# Design review: a minibinder against a Shewanella LigA domain protein

The target was a Shewanella protein annotated as containing the LigA subunit domain of the extradiol ring-cleavage dioxygenase LigAB. Its site combined a helical face with an extended segment near the C-terminus. All structures and binding outcomes here came from computational prediction, and none was measured in an assay.

Target sequence: MSALSDFFTQLGQDAQLMEDYKQNPEAVMRAHGLTDEEINAVMTGDMEKLKTLSGDSNYQSYLIISCGIGD

Starting 92-residue binder: SFYDELFNEEGKVKVNIDGVIETRVFPNRDKNGFLIYTKSDLKILAHAFTKESRKKILSEVEKLDPDEKYRVFFTPKKDDPKEGTLIIIKVN

Structure prediction before any mutation:
């Protein structure tokens, strides 16, 4: 809960948390201690903001891309 | 739903490669059975997205270390669930 990296690592290892995230990602992130700035960066795909919030040494661990699912 | 097209327990995804729709199964799992993706898998996954998004995803994925593994998440927008953010996180 103290870091973005910890949350997404947990998300990838917890099926119930993943199900909760699918249904309401903002609420789940907030419940796990992410700040409104972090949540907004995730929801909008703002990789530059996410870099700043998470610290530079861990940047290579994240990519966030605004995209659309295809037909 | 569009979300479920990318994230299902079987690791199945429909991709469009040169106009041919294929179903691919991503077989790699961590020690606890959760899906993990190689750089090569991410290049294939990019073909589940629109042509414009595919270009963005491939250009970023090309920068990734081929010896590492990744977790992938999709966070859909409230107003348009086929749009959202793809999150790729290195496994450590």
């Amino acid at each position: 809960m103290s870091a973005l990296s910890d949350f997404f690592t947990q998300l990838g290892q917890d099926a119930q948390l993943m199900e909760d995230y699918k249904q309401n990602p903002e609420a789940v992130m907030r419940a796990h201690g992410l700040t409104d700035e972090e949540i907004n960066a995730v929801m909008t795909g703002d990789m530059e903001k996410l870099k700043t919030l998470s610290g530079d040494s861990n940047y290579q661990s994240y990519l966030i891309i605004s995209c659309g699912i295809g037909d | 739903s569009f979300y479920d097209e990318l994230f299902n327990e079987e690791g199945k995804v429909k991709v469009n490669i040169d106009g041919v729709i294929e179903t691919r199964v991503f077989p790699n799992r961590d020690k606890n059975g959760f899906l993990i993706y190689t750089k090569s898998d991410l290049k294939i996954l990019a073909h589940a997205f629109t042509k414009e998004s595919r270009k963005k995803i491939l250009s970023e994925v090309e920068k990734l270390d081929p010896d590492e593994k990744y977790r992938v998440f999709f966070t859909p927008k409230k107003d348009d669930p086929k749009e959202g953010t793809l999150i790729i996180i290195k496994v450590n």

In the starting model, the binder's fourth strand paired with the target backbone from S61 to C67. Its third strand covered the target's helical face, including F8, M18 and Y21, while its second helix and nearby residues flanked the target's strand and tail. Every swap below was made in the binder, and each round was compared with the parent, the best design at that point.

## The helical face and the tail

Round 1 combined F73->L, I89->V and K90->L. All told, the variant was predicted to bind the target more strongly, and it became the parent. On the third strand, L73 left the target's F8, L11 and G12, lying instead against M18, Y21 and K22. On the fourth, V89 kept target F8 but lost Y62, and L90 held target S61 as lysine had. Smaller hydrophobic side chains may have seated the sheet better, though no swap was isolated.

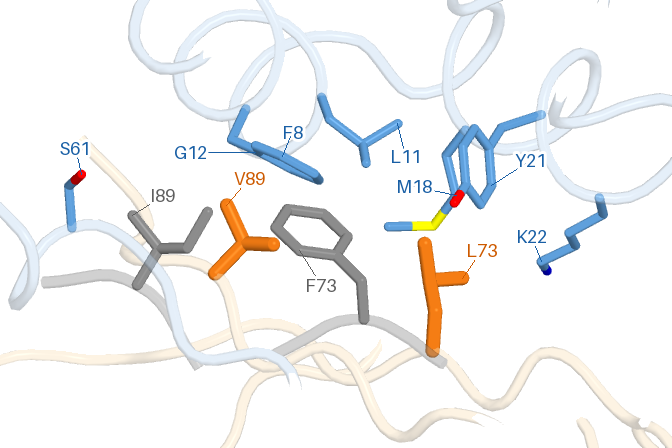
F73->L and I89->V near target F8, M18, Y21 and K22, with old side chains gray, new ones orange and target residues blue. These views use one predicted model apiece and draw its polar contacts as dashes; some don't hold up in repeat predictions, and the text doesn't count them.

Round 2 tried A48->S, T50->S and K63->D. Predicted binding held about steady, and the parent stayed. Binder S48 lost the backbone hydrogen bond to target G70, while S50 kept its backbone pairing with target G68 and added a hydrogen bond there. Binder position 63 had no lasting contact either way. The changes along the tail may have offset each other.

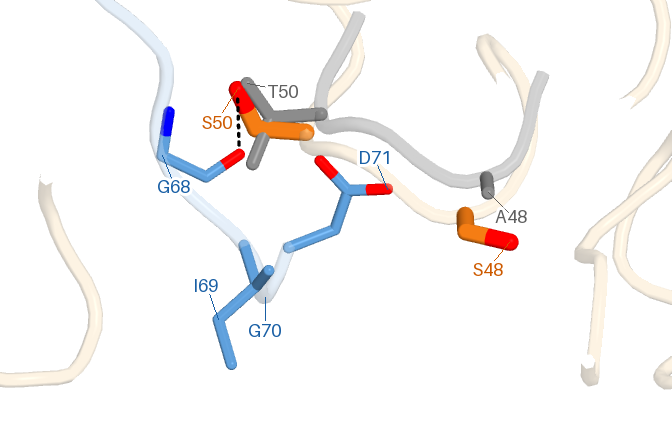
T50->S and A48->S beside target G68, I69, G70 and D71.

Round 3 introduced I21->E, L64->F and K82->Y. Our calculations indicated that these disfavored complex formation, so they were dropped. Binder position 21 remained out of contact, F64 still touched target L63, and Y82 kept the backbone bond to target I69. Elsewhere, binder L6 lost target I69 and binder F74 lost C67. The contacts at the swapped positions did not explain the decline.

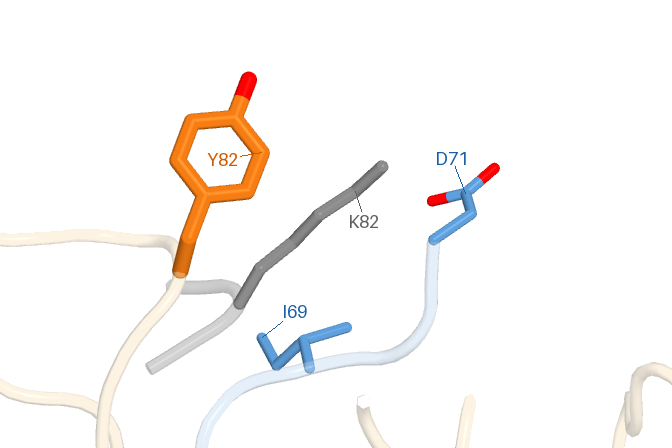
K82->Y with target I69 and D71.

Round 4 brought F2->K, F34->E and T75->I. Relative to the parent, modelled binding improved, and all three were carried forward. The two loop phenylalanines gave up their contacts with target I69 and A15, respectively. On the third strand, T75 had touched only target M43 in the parent, whereas I75 also reached Y21 and P25. Isolated credit was impossible, but a nonpolar side chain plausibly suited that hydrophobic patch.

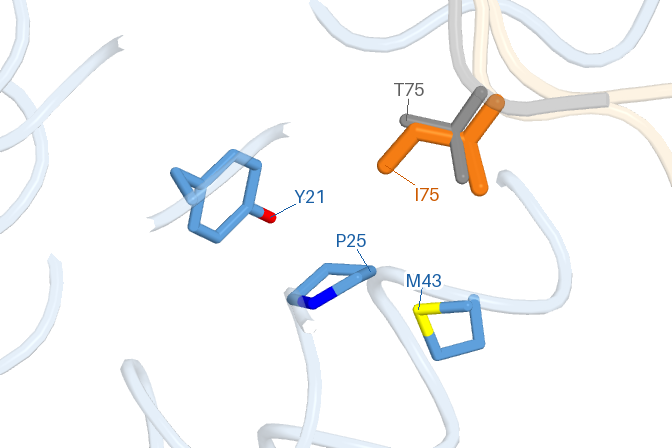
T75->I among target Y21, P25 and M43.

## The paired strand and its neighbors

Round 5 combined V61->M, L73->V and L86->Y. Overall, the variant was predicted to bind far more weakly and was discarded. The model could not place it reliably, so its contacts were unknown. In the parent, L73 had covered target M18 and Y21, L86 had paired with target I65 and touched C67, and V61 had grazed target L63. A shortened 73 or crowding at 86 might have upset the fit.

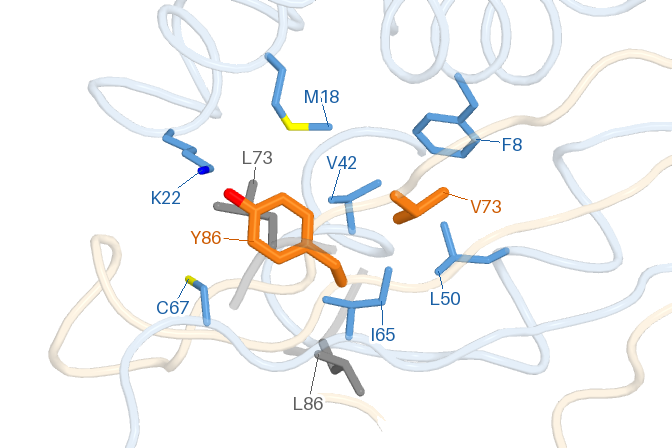
L86->Y and L73->V with target F8, M18, K22, I65 and C67.

Round 6 tried E34->K, R71->L and L86->Q. Computed binding was much lower, and the parent stood. Binder K34 found a hydrogen bond to the target's G12 backbone, while L71 lost arginine's contacts with G12 and M18. Binder Q86 abandoned target I65 and C67 for V42 and I64. The pose shifted, and binder T85 now paired with target C67, suggesting that the strand had slipped out of register.

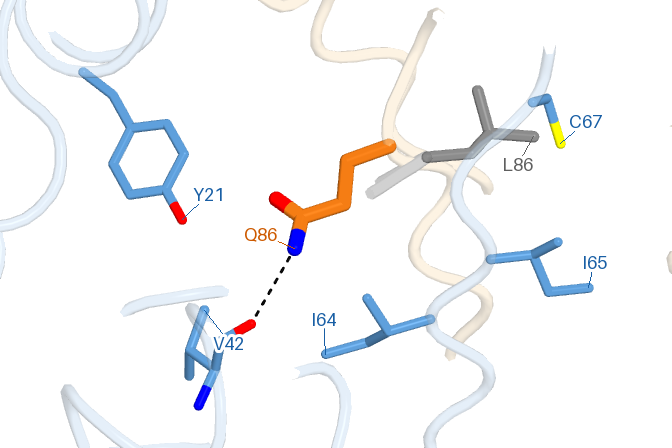
L86->Q with target Y21, V42, I64, I65 and C67.

Round 7 introduced E34->Q, F74->L and L90->D. The calculations indicated that this set strongly disfavored the complex, and it was not kept. Binder position 34 stayed out of contact. Binder L74 retained target I69 but lost C67, and D90 still paired with target S61. Binder L73 also left target Y21. Reduced cover over the tail or a charge at the strand's end could have contributed, as aspartate is generally a poor strand former.

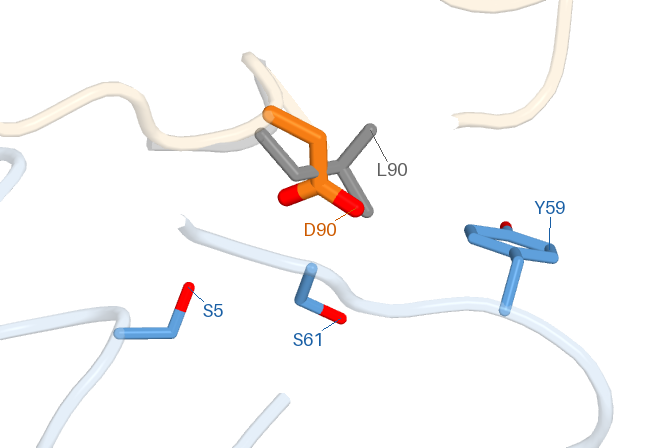
L90->D near target S5, Y59 and S61, with the old binder overlaid on the new pose.

Round 8 brought E83->Q, V89->K and L90->E. Against the parent, predicted binding deteriorated sharply, and the swaps were dropped. Binder position 83 still only brushed target C67 and G68. Binder V89 had nestled against target F8, L11 and G12, but K89 touched Y62 instead. Binder E90 kept only the backbone bond to target S61. Lysine was probably ill suited to the nonpolar pocket that valine had filled.

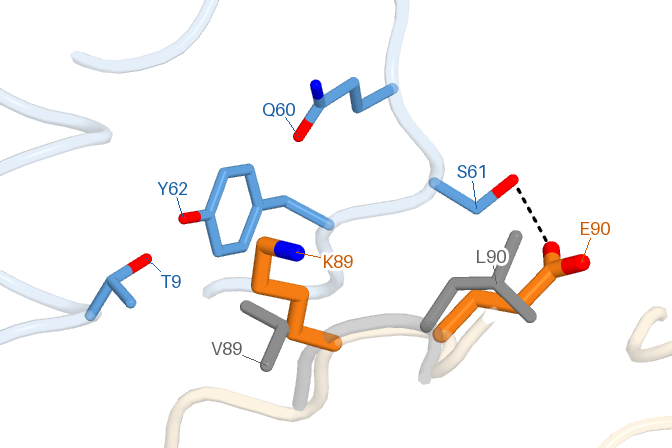
V89->K and L90->E near target T9, Q60, S61 and Y62, with the old binder overlaid on the new pose.

## The flanks of the strand pair

Round 9 combined E60->D, F74->N and E83->D. Taken together, they gave a variant expected to bind more weakly, leaving the parent in place. Binder D60 still lay against target L63 and I65, and position 83 remained marginal. Binder N74, however, lost target C67 and I69, and binder A48 lost its bond to G70. A small polar amide seemed a poor substitute for the ring against that hydrophobic stretch.

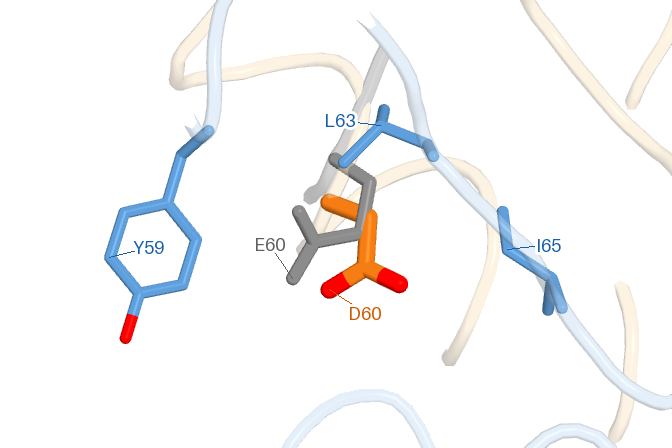
E60->D beside target Y59, L63 and I65.

Round 10 tried A48->H, R71->K and T85->A. Predicted binding was higher, and this design became the parent. Binder H48 kept the backbone bond to target G70 and added contact with I69. Binder K71 retained target M18 but released G12. Binder A85 gave up a hydrogen bond to the target's M43 backbone and sat lightly among V42, M43, G45, I64 and I65. Elsewhere, binder E34 formed a salt bridge with target K22. Extra tail cover or more room at 85 may have outweighed the lost hydrogen bonds.

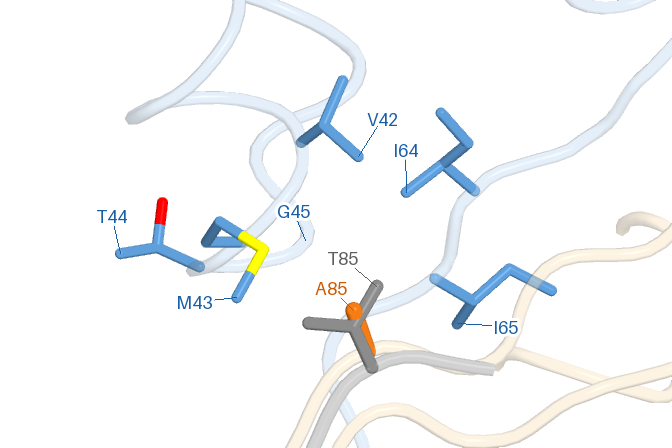
T85->A among target V42, M43, G45, I64 and I65.

Round 11 introduced S1->L, E83->K and L90->I. Our calculations indicated that the combination heavily disfavored complex formation, and it was set aside. Binder position 1 made no stable contact, K83 only skimmed target C67 and G68, and I90 held target S61 as before. In the second helix, binder K56 and E60 lost contact with target I65 and L63, respectively. These modest changes did not account for so large a drop.

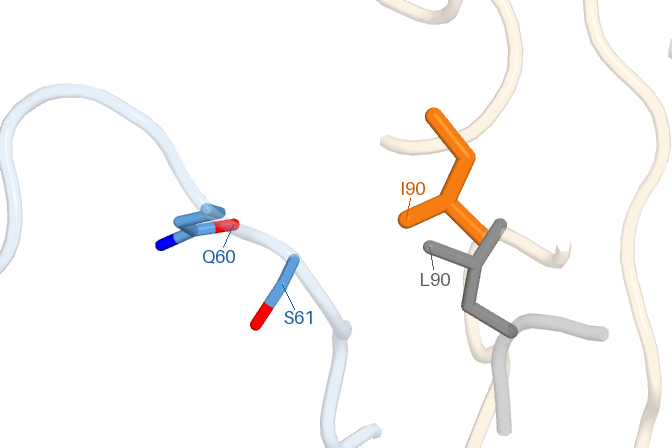
L90->I next to target Q60 and S61.

Round 12 brought F49->L, K82->N and L86->G. Compared with the parent, modelled binding declined, so none was retained. Binder L49 still covered target C67, G68 and I69. Binder N82 kept the backbone bond to target I69 but lost lysine's salt bridge with D71. Binder G86 still paired with target I65, yet had no side chain to meet C67. Either loss could have mattered, as could glycine's flexibility within a strand.

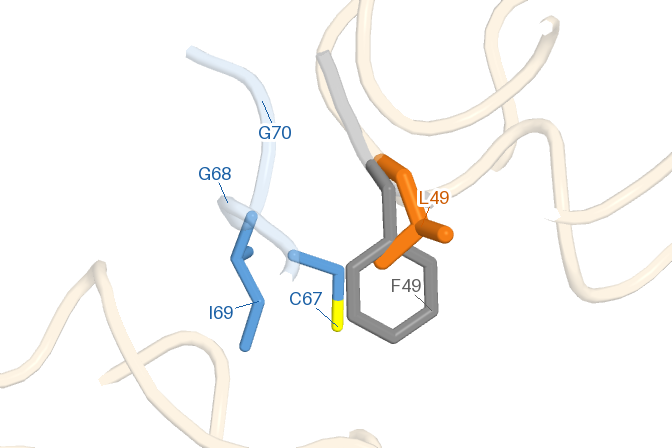
F49->L against target C67, G68, I69 and G70.

## The center of the sheet

Round 13 combined K78->Q, L86->I and I87->F. In sum, the variant was predicted to bind much more weakly and was rejected. Binder position 78 stayed clear of the target. Binder I86 kept the pairing with target I65 and touched both I65 and C67. Binder F87 retained target F8 and I64 but exchanged Y21 for V42. Binder K56 and I57 also lost contacts along the target strand. Since the central swaps remained hydrophobic, shape was a likelier problem than polarity.

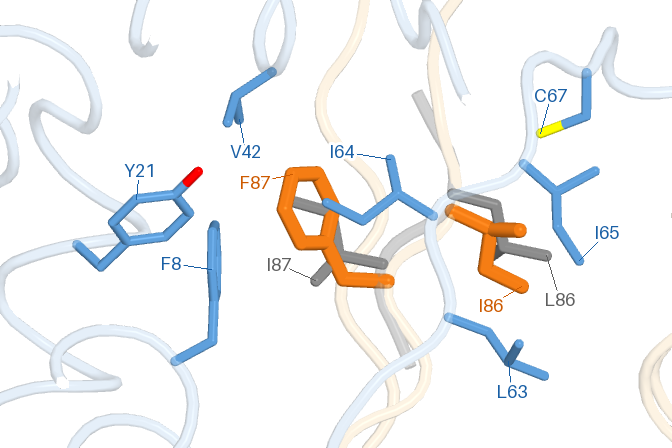
I87->F and L86->I with target F8, Y21, V42, I64, I65 and C67.

Round 14 tried E34->D, F74->V and A85->Q. Computed binding was lower, and the parent remained. The shorter binder D34 lost the salt bridge to target K22, while V74 still touched target I69. Binder Q85 hydrogen-bonded to the target's V42 backbone and pressed against I64. The pose shifted, and binder Y3 left target K22 and P25. Accommodating glutamine may have displaced the binder despite the new bond.

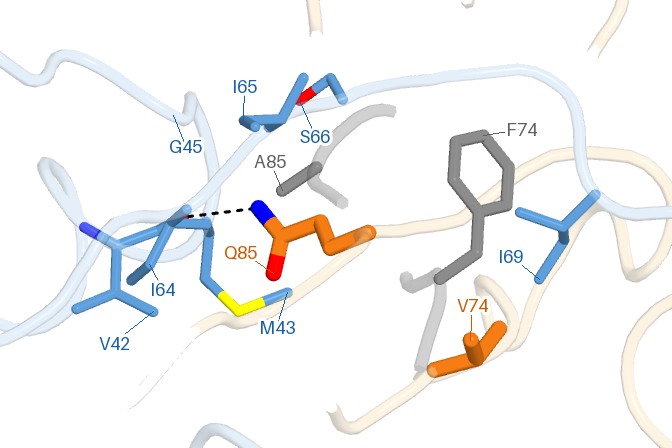
A85->Q and F74->V with target V42, M43, I64, I65 and I69.

Round 15 introduced F49->L, A85->L and L86->K. The calculations weighed strongly against complex formation, and the swaps were dropped. No dependable docking arrangement emerged. Because L49 had preserved its tail contacts in round 12, suspicion fell more on the strand. There, leucine may have overfilled the space beside target V42 and M43, while lysine put a charge where L86 had met target C67.

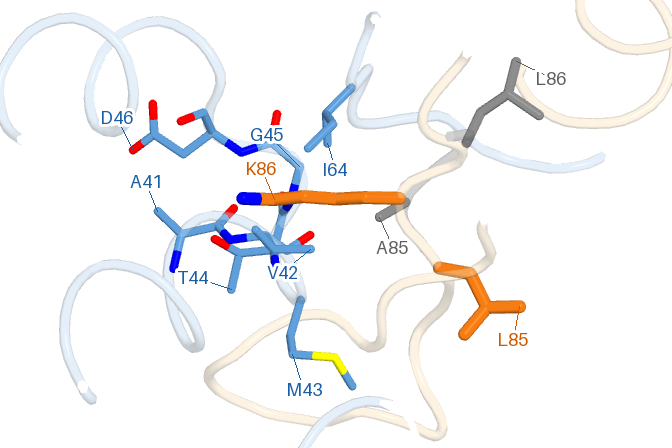
A85->L and L86->K near target V42, M43, G45 and I64, with the variant overlaid on the earlier design's pose.

Round 16 brought G84->I, L86->W and I87->M. Relative to the parent, predicted binding fell steeply, and the parent was kept. Again, the binder's placement was too uncertain to read contacts. In the parent, G84 and L86 had paired with target C67 and I65, and I87 had lain among target F8, Y21 and I64. Added bulk at 84 and 86 could have obstructed the pairing.

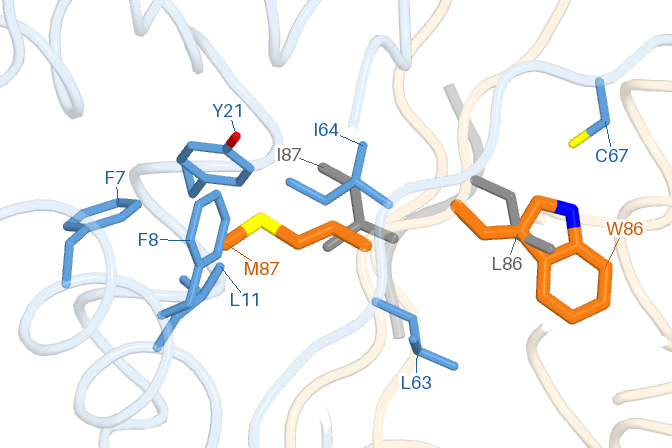
I87->M and L86->W near target F8, Y21, L63, I64 and C67, with the variant overlaid on the earlier design's pose.

## The resulting interface

The best design came from round 10 and also carried the swaps of rounds 1 and 4. It was predicted to bind far better than the starting design, with a confidently modelled interface.

Final binder: SKYDELFNEEGKVKVNIDGVIETRVFPNRDKNGELIYTKSDLKILAHHFTKESRKKILSEVEKLDPDEKYKVLFIPKKDDPKEGALIIVLVN

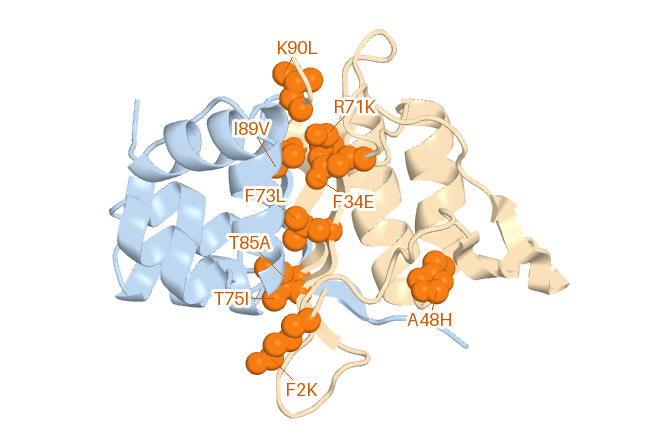
The whole final complex, with the target pale blue, the binder pale orange and side chains that differ from the start as orange spheres.

The predictions favored a binder that paired in register with the target strand, using binder G84, L86, I88 and L90 opposite target C67, I65, L63 and S61. Every variant that replaced L86 or L90 scored as a weaker predicted binder, although other swaps always accompanied them. A small alanine suited binder position 85.

On the helical face, the models favored medium-sized aliphatic side chains: binder I87 and V89 against target F8, L73 against M18 and Y21, and I75 against Y21, P25 and M43. Along the target's strand and tail, binder I57 covered I65 and C67, while H48, F49 and F74 surrounded I69. Salt bridges sat at the rim, from binder D4 and E34 to target K22 and from binder K82 to target D71.

With the caveat that no swap was tested alone, the predictions argued against added bulk at binder positions 84 to 87, charge at 86 or 89, acidic residues at 90, and removing the ring at 74. They favored a closely fitted, largely nonpolar sheet that kept its backbone pairing intact.